Client: An isoleucine on one strand of my target lies where two helices of a 79-residue minibinder come together. The target is the head-tail adaptor protein from Victivallales.

Target sequence: MFHPDTDIVIQQPDAVVDGKQTYTNIPARGRVIDFSQRDIDYFGTIQNGKIILIAAPDIPKLPARIIVEGEIYDLKSVRVCRDLSGRLIGCRCAVAGD

Starting binder: SKEEVIKQGIEVVEALDFSPRVKEIAKEVAVELAQESNITEEKFAIFLFLAMNGIEENMSKEEIRKFLRETFEEFLKRQ

Folding the sequences together gives this model.
């Protein structure tokens, strides 16, 4: 069974409290996919890399982490996707896992 | 309105990086799905953005149609 989306958490760094980094958690909808050739052309190759699609309206800002199904990915780069009228539809995020 | 949802769906499909053949098939299905549902412009754009990335260029028209229709049903269940 194909599921078009999964729950994504964007973790944006927030204040350091008691010497520990805290995060603002932003829930979003998205999917984890493999790099296409065009993704490779745009982002380059990333060891253990994945593409995470994140639907509008939330666009992660570097630096960030993205959590999908309990796995934590480090955000490396973001490619914003817009329709022909310039409206934001989402982004393709190049990330690195363990 | 359905006219606005259809226009939005077509614009999203055209903006994605697929061949003209895949885009034409996907636009036909998008029009049908928009007419058959009460989805908003915003949610329809999200659906197309997420679902279109599951299409491969070697899929037949029938495979693309089945994929998009089944995926749309699953998308709506999660709303």

How are the mutants judged?

Consultant: Every effect I describe rests on a model's assessment of a predicted interface, so structures and outcomes alike are computed, not measured. Each mutant is compared with the parent sequence, meaning the best binder so far. That isoleucine is the target's Ile89, touched by binder helices 1 and 3, while helix 4 lies along the target's N-terminal loop.

Client: What does Leu50Tyr do in the binder's helix 3?

Consultant: It makes a poorer predicted binder. Leu50 rests against target Asp5, Gly30, Arg31 and Leu53, with a backbone hydrogen bond to Arg31. The mutant cannot be placed reliably, so its contacts are unknown. Tyrosine adds both a ring and a hydroxyl, and this change alone cannot separate their effects.

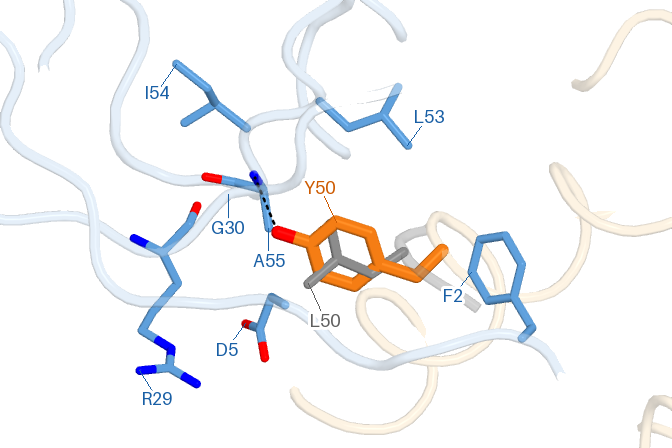
Leu50Tyr, with the old side chain gray, the new one orange and target residues blue, including Asp5, Gly30 and Leu53. In every panel, a dashed line is a polar contact in that particular model; some don't hold up in repeat predictions, and the text doesn't count them.

Client: And Phe49Tyr, next door?

Consultant: Predicted binding is far weaker. Phe49 sits in a largely nonpolar patch formed by target Leu53, Ala55, Cys81, Ile89, Gly90 and Cys91. No dependable arrangement emerges with tyrosine. Since the only addition is a hydroxyl, I infer that the patch lacks either room or a hydrogen-bond partner for it.

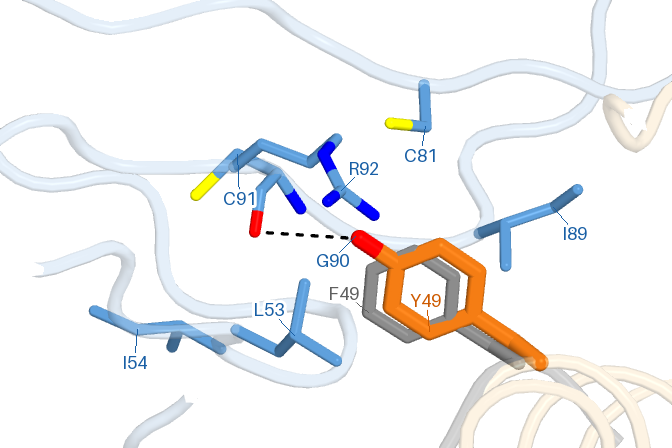
Phe49Tyr with target Leu53, Cys81, Ile89 and Cys91.

Client: What about a smaller side chain there, Phe49Val?

Consultant: The calculation strongly disfavors it and leaves the binder's position uncertain. Valine is nonpolar, but short and branched close to the backbone. It probably cannot reach across the patch from target Leu53 to Ile89 as the ring does.

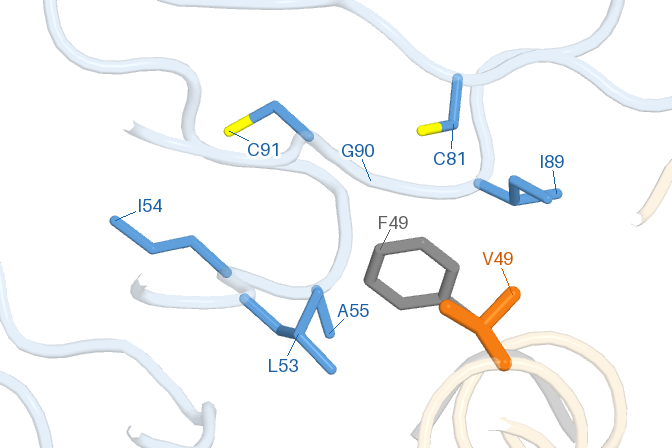
Phe49Val overlaid on the parent's pose, with target Leu53, Ala55 and Ile89.

Client: How does Glu14Trp fare in helix 1?

Consultant: Predicted binding is about the same, so the parent sequence stays. Glutamate and tryptophan both lean on target Leu84, and binder Gln8 gains a contact with target Arg87. The large ring finds no additional partner, which may be why it adds nothing.

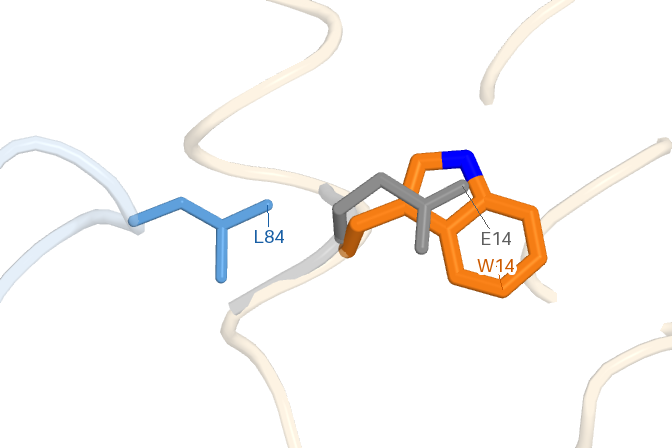
Glu14Trp beside target Leu84.

Client: Back in helix 3, what happens with Leu50Phe?

Consultant: The modelled interaction holds steady, and the change is not kept. Phenylalanine retains leucine's neighbors and adds target Pro4 and Ala55, but loses the backbone hydrogen bond. Binder Arg78 trades its salt bridges with target Asp5 and Asp7 for a hydrogen bond to His3, and moves clear of the target's like-charged Arg29. A ring evidently fits at position 50, suggesting that tyrosine's difficulty is its hydroxyl.

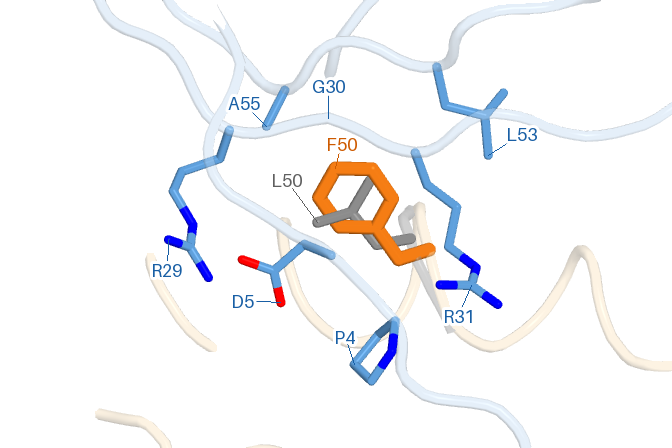
Leu50Phe among target Pro4, Asp5, Arg31, Leu53 and Ala55.

Client: And Phe75Trp in helix 4?

Consultant: The calculation has no real preference, so phenylalanine stays. Either ring lies against target Pro4. Binder Gln8 and Asn53 gain packing with target Arg87 and Ile33, respectively, while polar links to target Arg31, Asp7 and Arg29 disappear. These gains and losses may cancel.

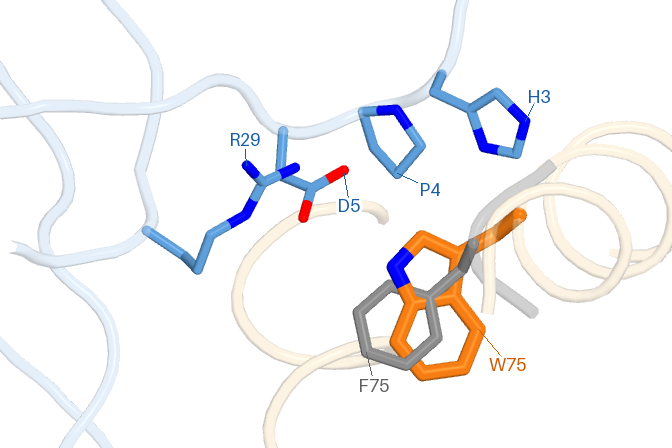
Phe75Trp near target His3, Pro4, Asp5 and Arg29.

Client: What comes of Ala45Trp in helix 3?

Consultant: Predicted binding is weaker. Alanine only grazes target Ile89, whereas tryptophan presses against both Ile89 and Arg87. The added contacts do not explain the decline, though so large a ring may crowd this spot.

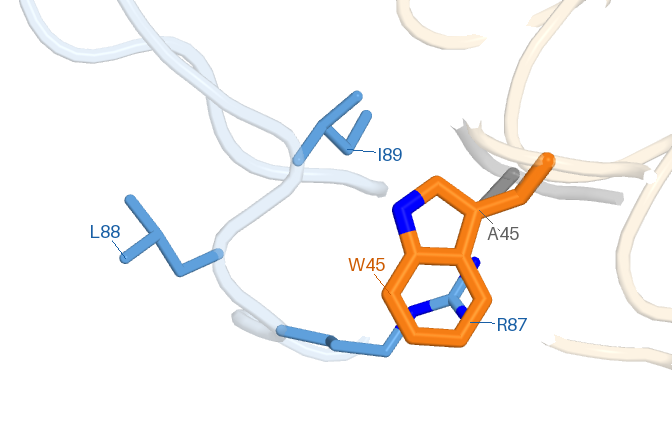
Ala45Trp with target Arg87, Leu88 and Ile89.

Client: How does Leu50Val compare?

Consultant: This mutant is a poorer predicted binder. Valine touches target Pro4, Asp5 and Arg31, but gives up Gly30, Leu53 and the backbone hydrogen bond. Despite some new packing elsewhere, binder Arg78 loses its salt bridges and Gln79 its hydrogen bond to target Arg29. Valine seems too short to fill the space that leucine or phenylalanine occupies.

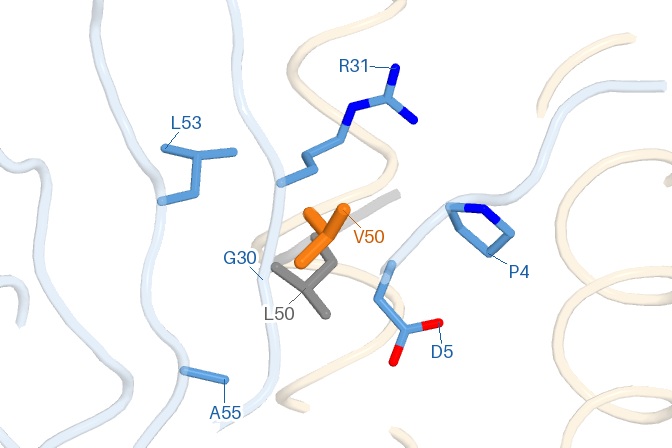
Leu50Val with target Pro4, Asp5, Gly30, Arg31 and Leu53.

Client: What about reversing a charge in helix 4 with Glu74Arg?

Consultant: Predicted binding is essentially unchanged, and glutamate stays. Both side chains contact target Met1, and arginine adds a hydrogen bond to the backbone of target Phe2. Elsewhere, binder Gln8 and Arg78 gain packing while Leu50 loses its backbone hydrogen bond. The sign of the charge appears to matter little here.

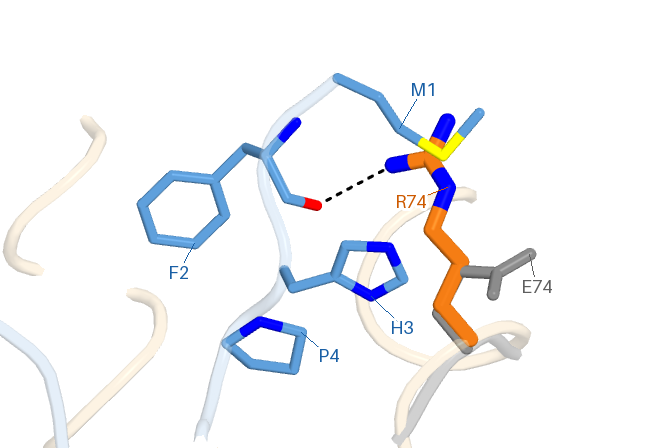
Glu74Arg beside target Met1, Phe2, His3 and Pro4.

Client: And Val12Ser in helix 1?

Consultant: The modelled interaction gets much weaker. Val12 lies against target Ile89, which also touches binder Phe49. The serine mutant has no trustworthy placement, but a small polar group would plausibly leave that hydrophobic cluster incomplete.

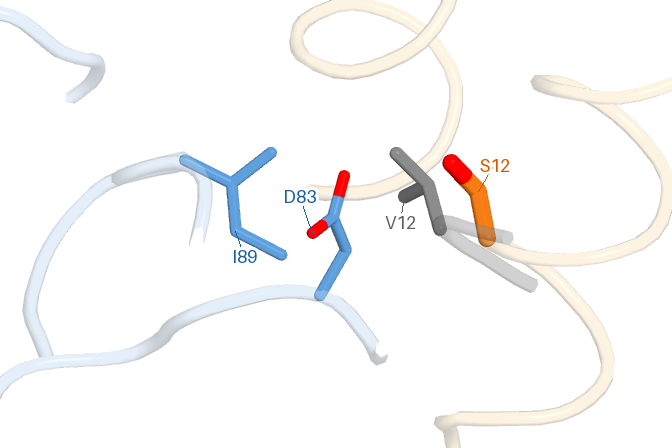
Val12Ser near target Asp83 and Ile89.

Client: What does Phe49Leu do?

Consultant: It gives a far poorer predicted binder, with no settled position on the target. Leucine is longer than valine and still hydrophobic, yet it does not replace the ring over target Leu53, Cys81 and Gly90. That suggests shape matters as well as greasiness.

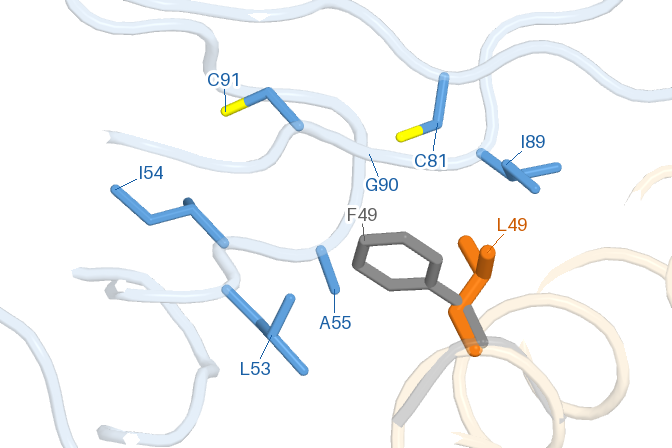
Phe49Leu overlaid on the parent's pose, with target Leu53, Cys81 and Gly90.

Client: And the more flexible Phe49Met?

Consultant: It is heavily disfavored by the calculation, and its contacts cannot be read reliably. Methionine can bend to fit many cavities, but it lacks a broad, flat face. Such a face may be what suits target Gly90, where the absence of a side chain leaves the strand exposed.

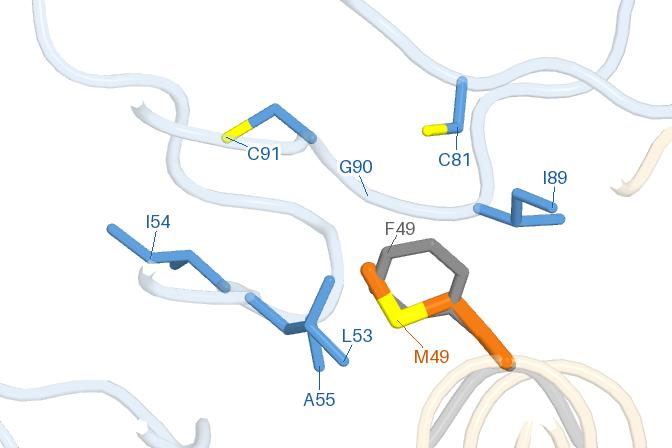
Phe49Met with target Leu53, Ile89, Gly90 and Cys91.

Client: What about Leu50Asn?

Consultant: Predicted binding is much weaker, and the model finds no convincing complex. Asparagine is close to leucine in size, so polarity is the likely cause: its amide would have to shed water beside target Gly30 and Leu53. Together with tyrosine, phenylalanine and valine, it points to a sizeable, wholly nonpolar side chain here.

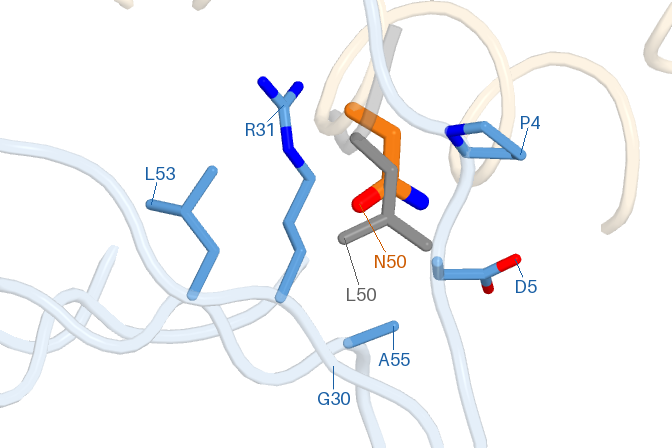
Leu50Asn among target Asp5, Gly30, Arg31 and Leu53.

Client: How does Gln8Arg fare in helix 1?

Consultant: It is a better predicted binder and becomes the parent sequence. Glutamine hydrogen-bonds to target Asp83 and Arg87. Arginine forms a salt bridge with Asp83, lies along Arg87 and hydrogen-bonds to the backbone of target Leu88. Binder Asn53 also picks up target Ile33. The charge pairing and longer reach apparently outweigh having two arginines close together.

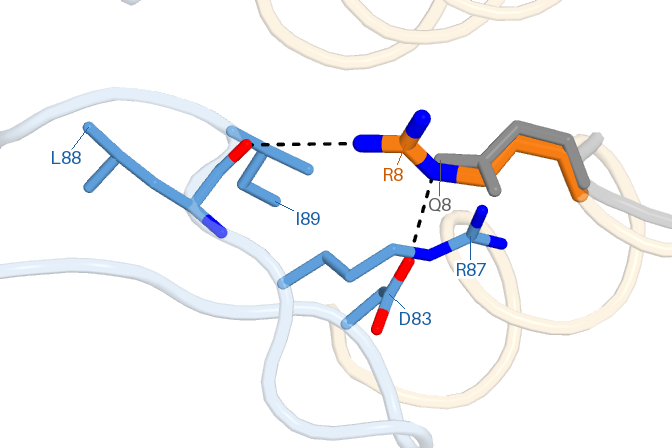
Gln8Arg with target Asp83, Arg87, Leu88 and Ile89.

Client: With Arg8 in place, what does Phe49Met do?

Consultant: The modelled interaction again gets far weaker, and the binder's placement is doubtful. The new salt bridge does not appear to compensate for taking the ring out of the target's nonpolar patch. The parent sequence keeps Phe49.

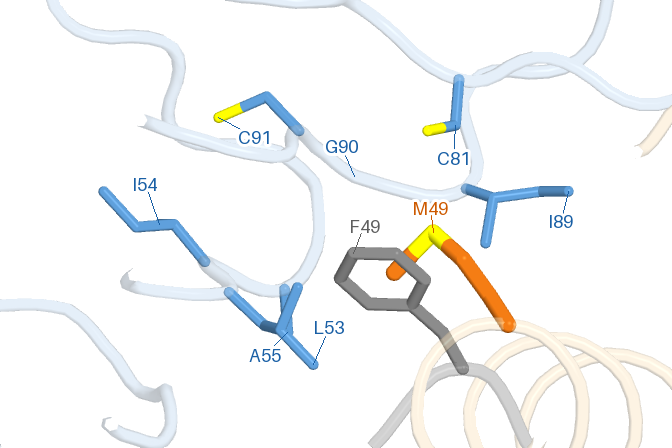
Phe49Met near target Leu53, Ala55, Cys81 and Ile89.

Client: And Ala15Glu, farther along helix 1?

Consultant: The calculation disfavors it by a wide margin. Alanine nestles against target Asp83 and Leu84. Glutamate keeps both and reaches target Arg82, and binder Leu50, Glu74 and Arg78 gain contacts too, so lost contacts are not the explanation. My inference is that a larger, negative side chain is costly so close to Asp83.

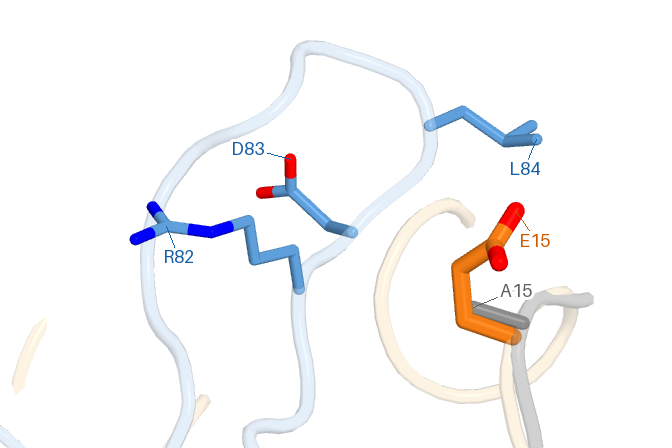
Ala15Glu beside target Arg82, Asp83 and Leu84.

Client: What happens with Thr71Ser in helix 4?

Consultant: Predicted binding is stronger, and Ser71 joins Arg8 in the parent sequence. Threonine rests on target Pro4, while serine, a methyl group smaller, only brushes target Phe2. Over in helix 1, binder Glu11 gains a backbone-to-backbone hydrogen bond with target Leu84. The local contacts do not explain the gain, although less bulk might let the binder settle differently.

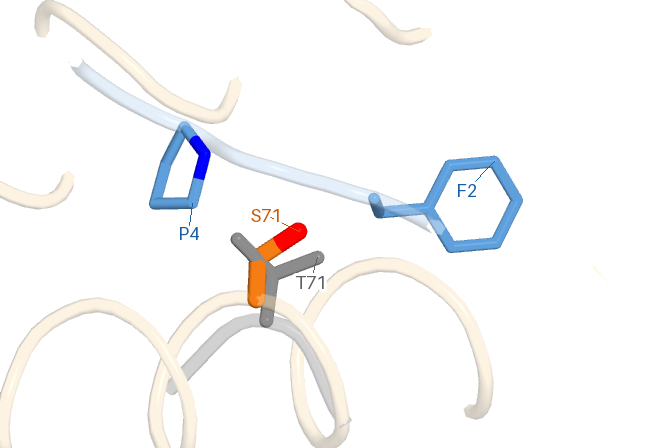
Thr71Ser with target Phe2 and Pro4.

Client: And Phe67Tyr, a turn away on that helix?

Consultant: The calculation favors it, so it is carried forward with Arg8 and Ser71. The ring stays against target Phe2, and tyrosine adds a hydrogen bond to target Arg31. Binder Ala51 gains a backbone hydrogen bond to that same arginine, binder Glu70 bonds to the backbone of target Met1, and binder Glu74 meets Phe2. This hydroxyl probably helps because it has a polar partner within reach.

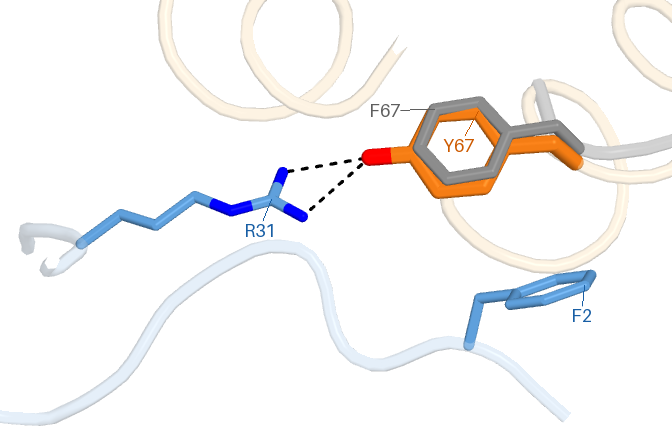
Phe67Tyr with target Phe2 and Arg31.

Client: What does Asn53Leu do in helix 3?

Consultant: It makes a much poorer predicted binder. The binder's Asn53 touches the target's Ile33 and Leu53 and hydrogen-bonds to its Arg92. Leucine retains only the contact with target Leu53. Binder Glu11 also loses its hold on target Leu84, and binder Ala51 its bond to target Arg31. The amide's hydrogen bond may help position the wider interface, something a hydrocarbon side chain cannot reproduce.

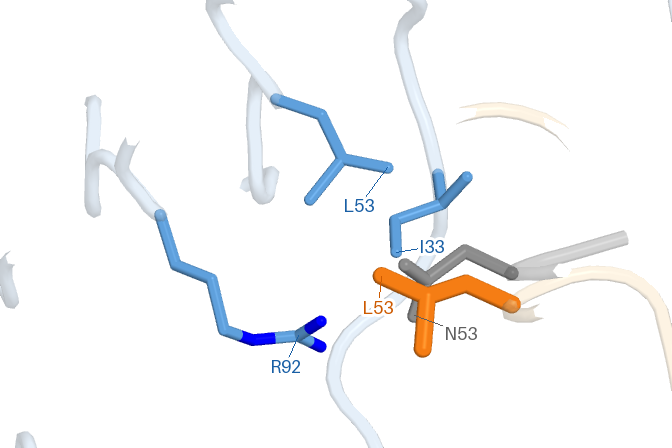
Asn53Leu with target Ile33, Leu53 and Arg92.

Client: Which sequence ranks highest overall?

Consultant: Gln8Arg/Phe67Tyr/Thr71Ser, which is a far better predicted binder than the starting sequence and has a confidently modelled interface.

Its sequence is: SKEEVIKRGIEVVEALDFSPRVKEIAKEVAVELAQESNITEEKFAIFLFLAMNGIEENMSKEEIRKYLRESFEEFLKRQ

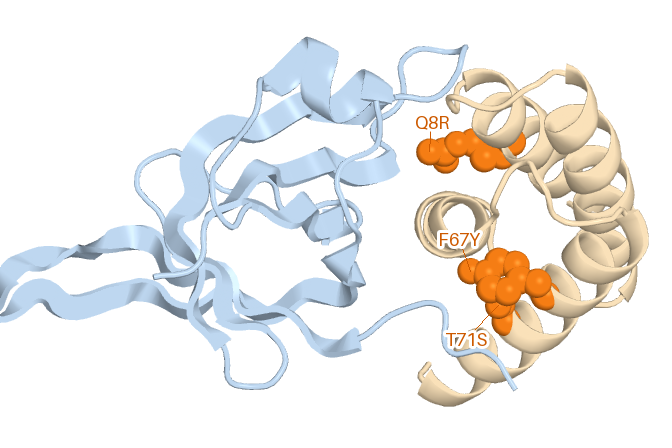
The whole complex, with the target pale blue, the binder pale orange and the Gln8Arg/Phe67Tyr/Thr71Ser side chains as orange spheres.

Client: So what does this target want from a binder?

Consultant: The predictions favor a closely fitted nonpolar center. On the binder, that means phenylalanine at 49 over the target's Leu53, Ile89 and Gly90, leucine or phenylalanine at 50, and valine at 12 against Ile89.

Around that center, they favor polar groups with specific partners: arginine at 8 for target Asp83 and the Leu88 backbone, asparagine at 53 for target Arg92, and tyrosine at 67 for target Phe2 and Arg31. Serine is preferred to threonine at 71, for unclear reasons. Tryptophan at 14 or 75 and arginine at 74 are tolerated without predicted benefit.

The calculations argue against replacing or hydroxylating the ring at 49, shortening the side chain at 50, or adding polarity at 12 or 50. They also disfavor tryptophan at 45, leucine at 53, and glutamate in place of the small alanine at 15, beside the target's Asp83.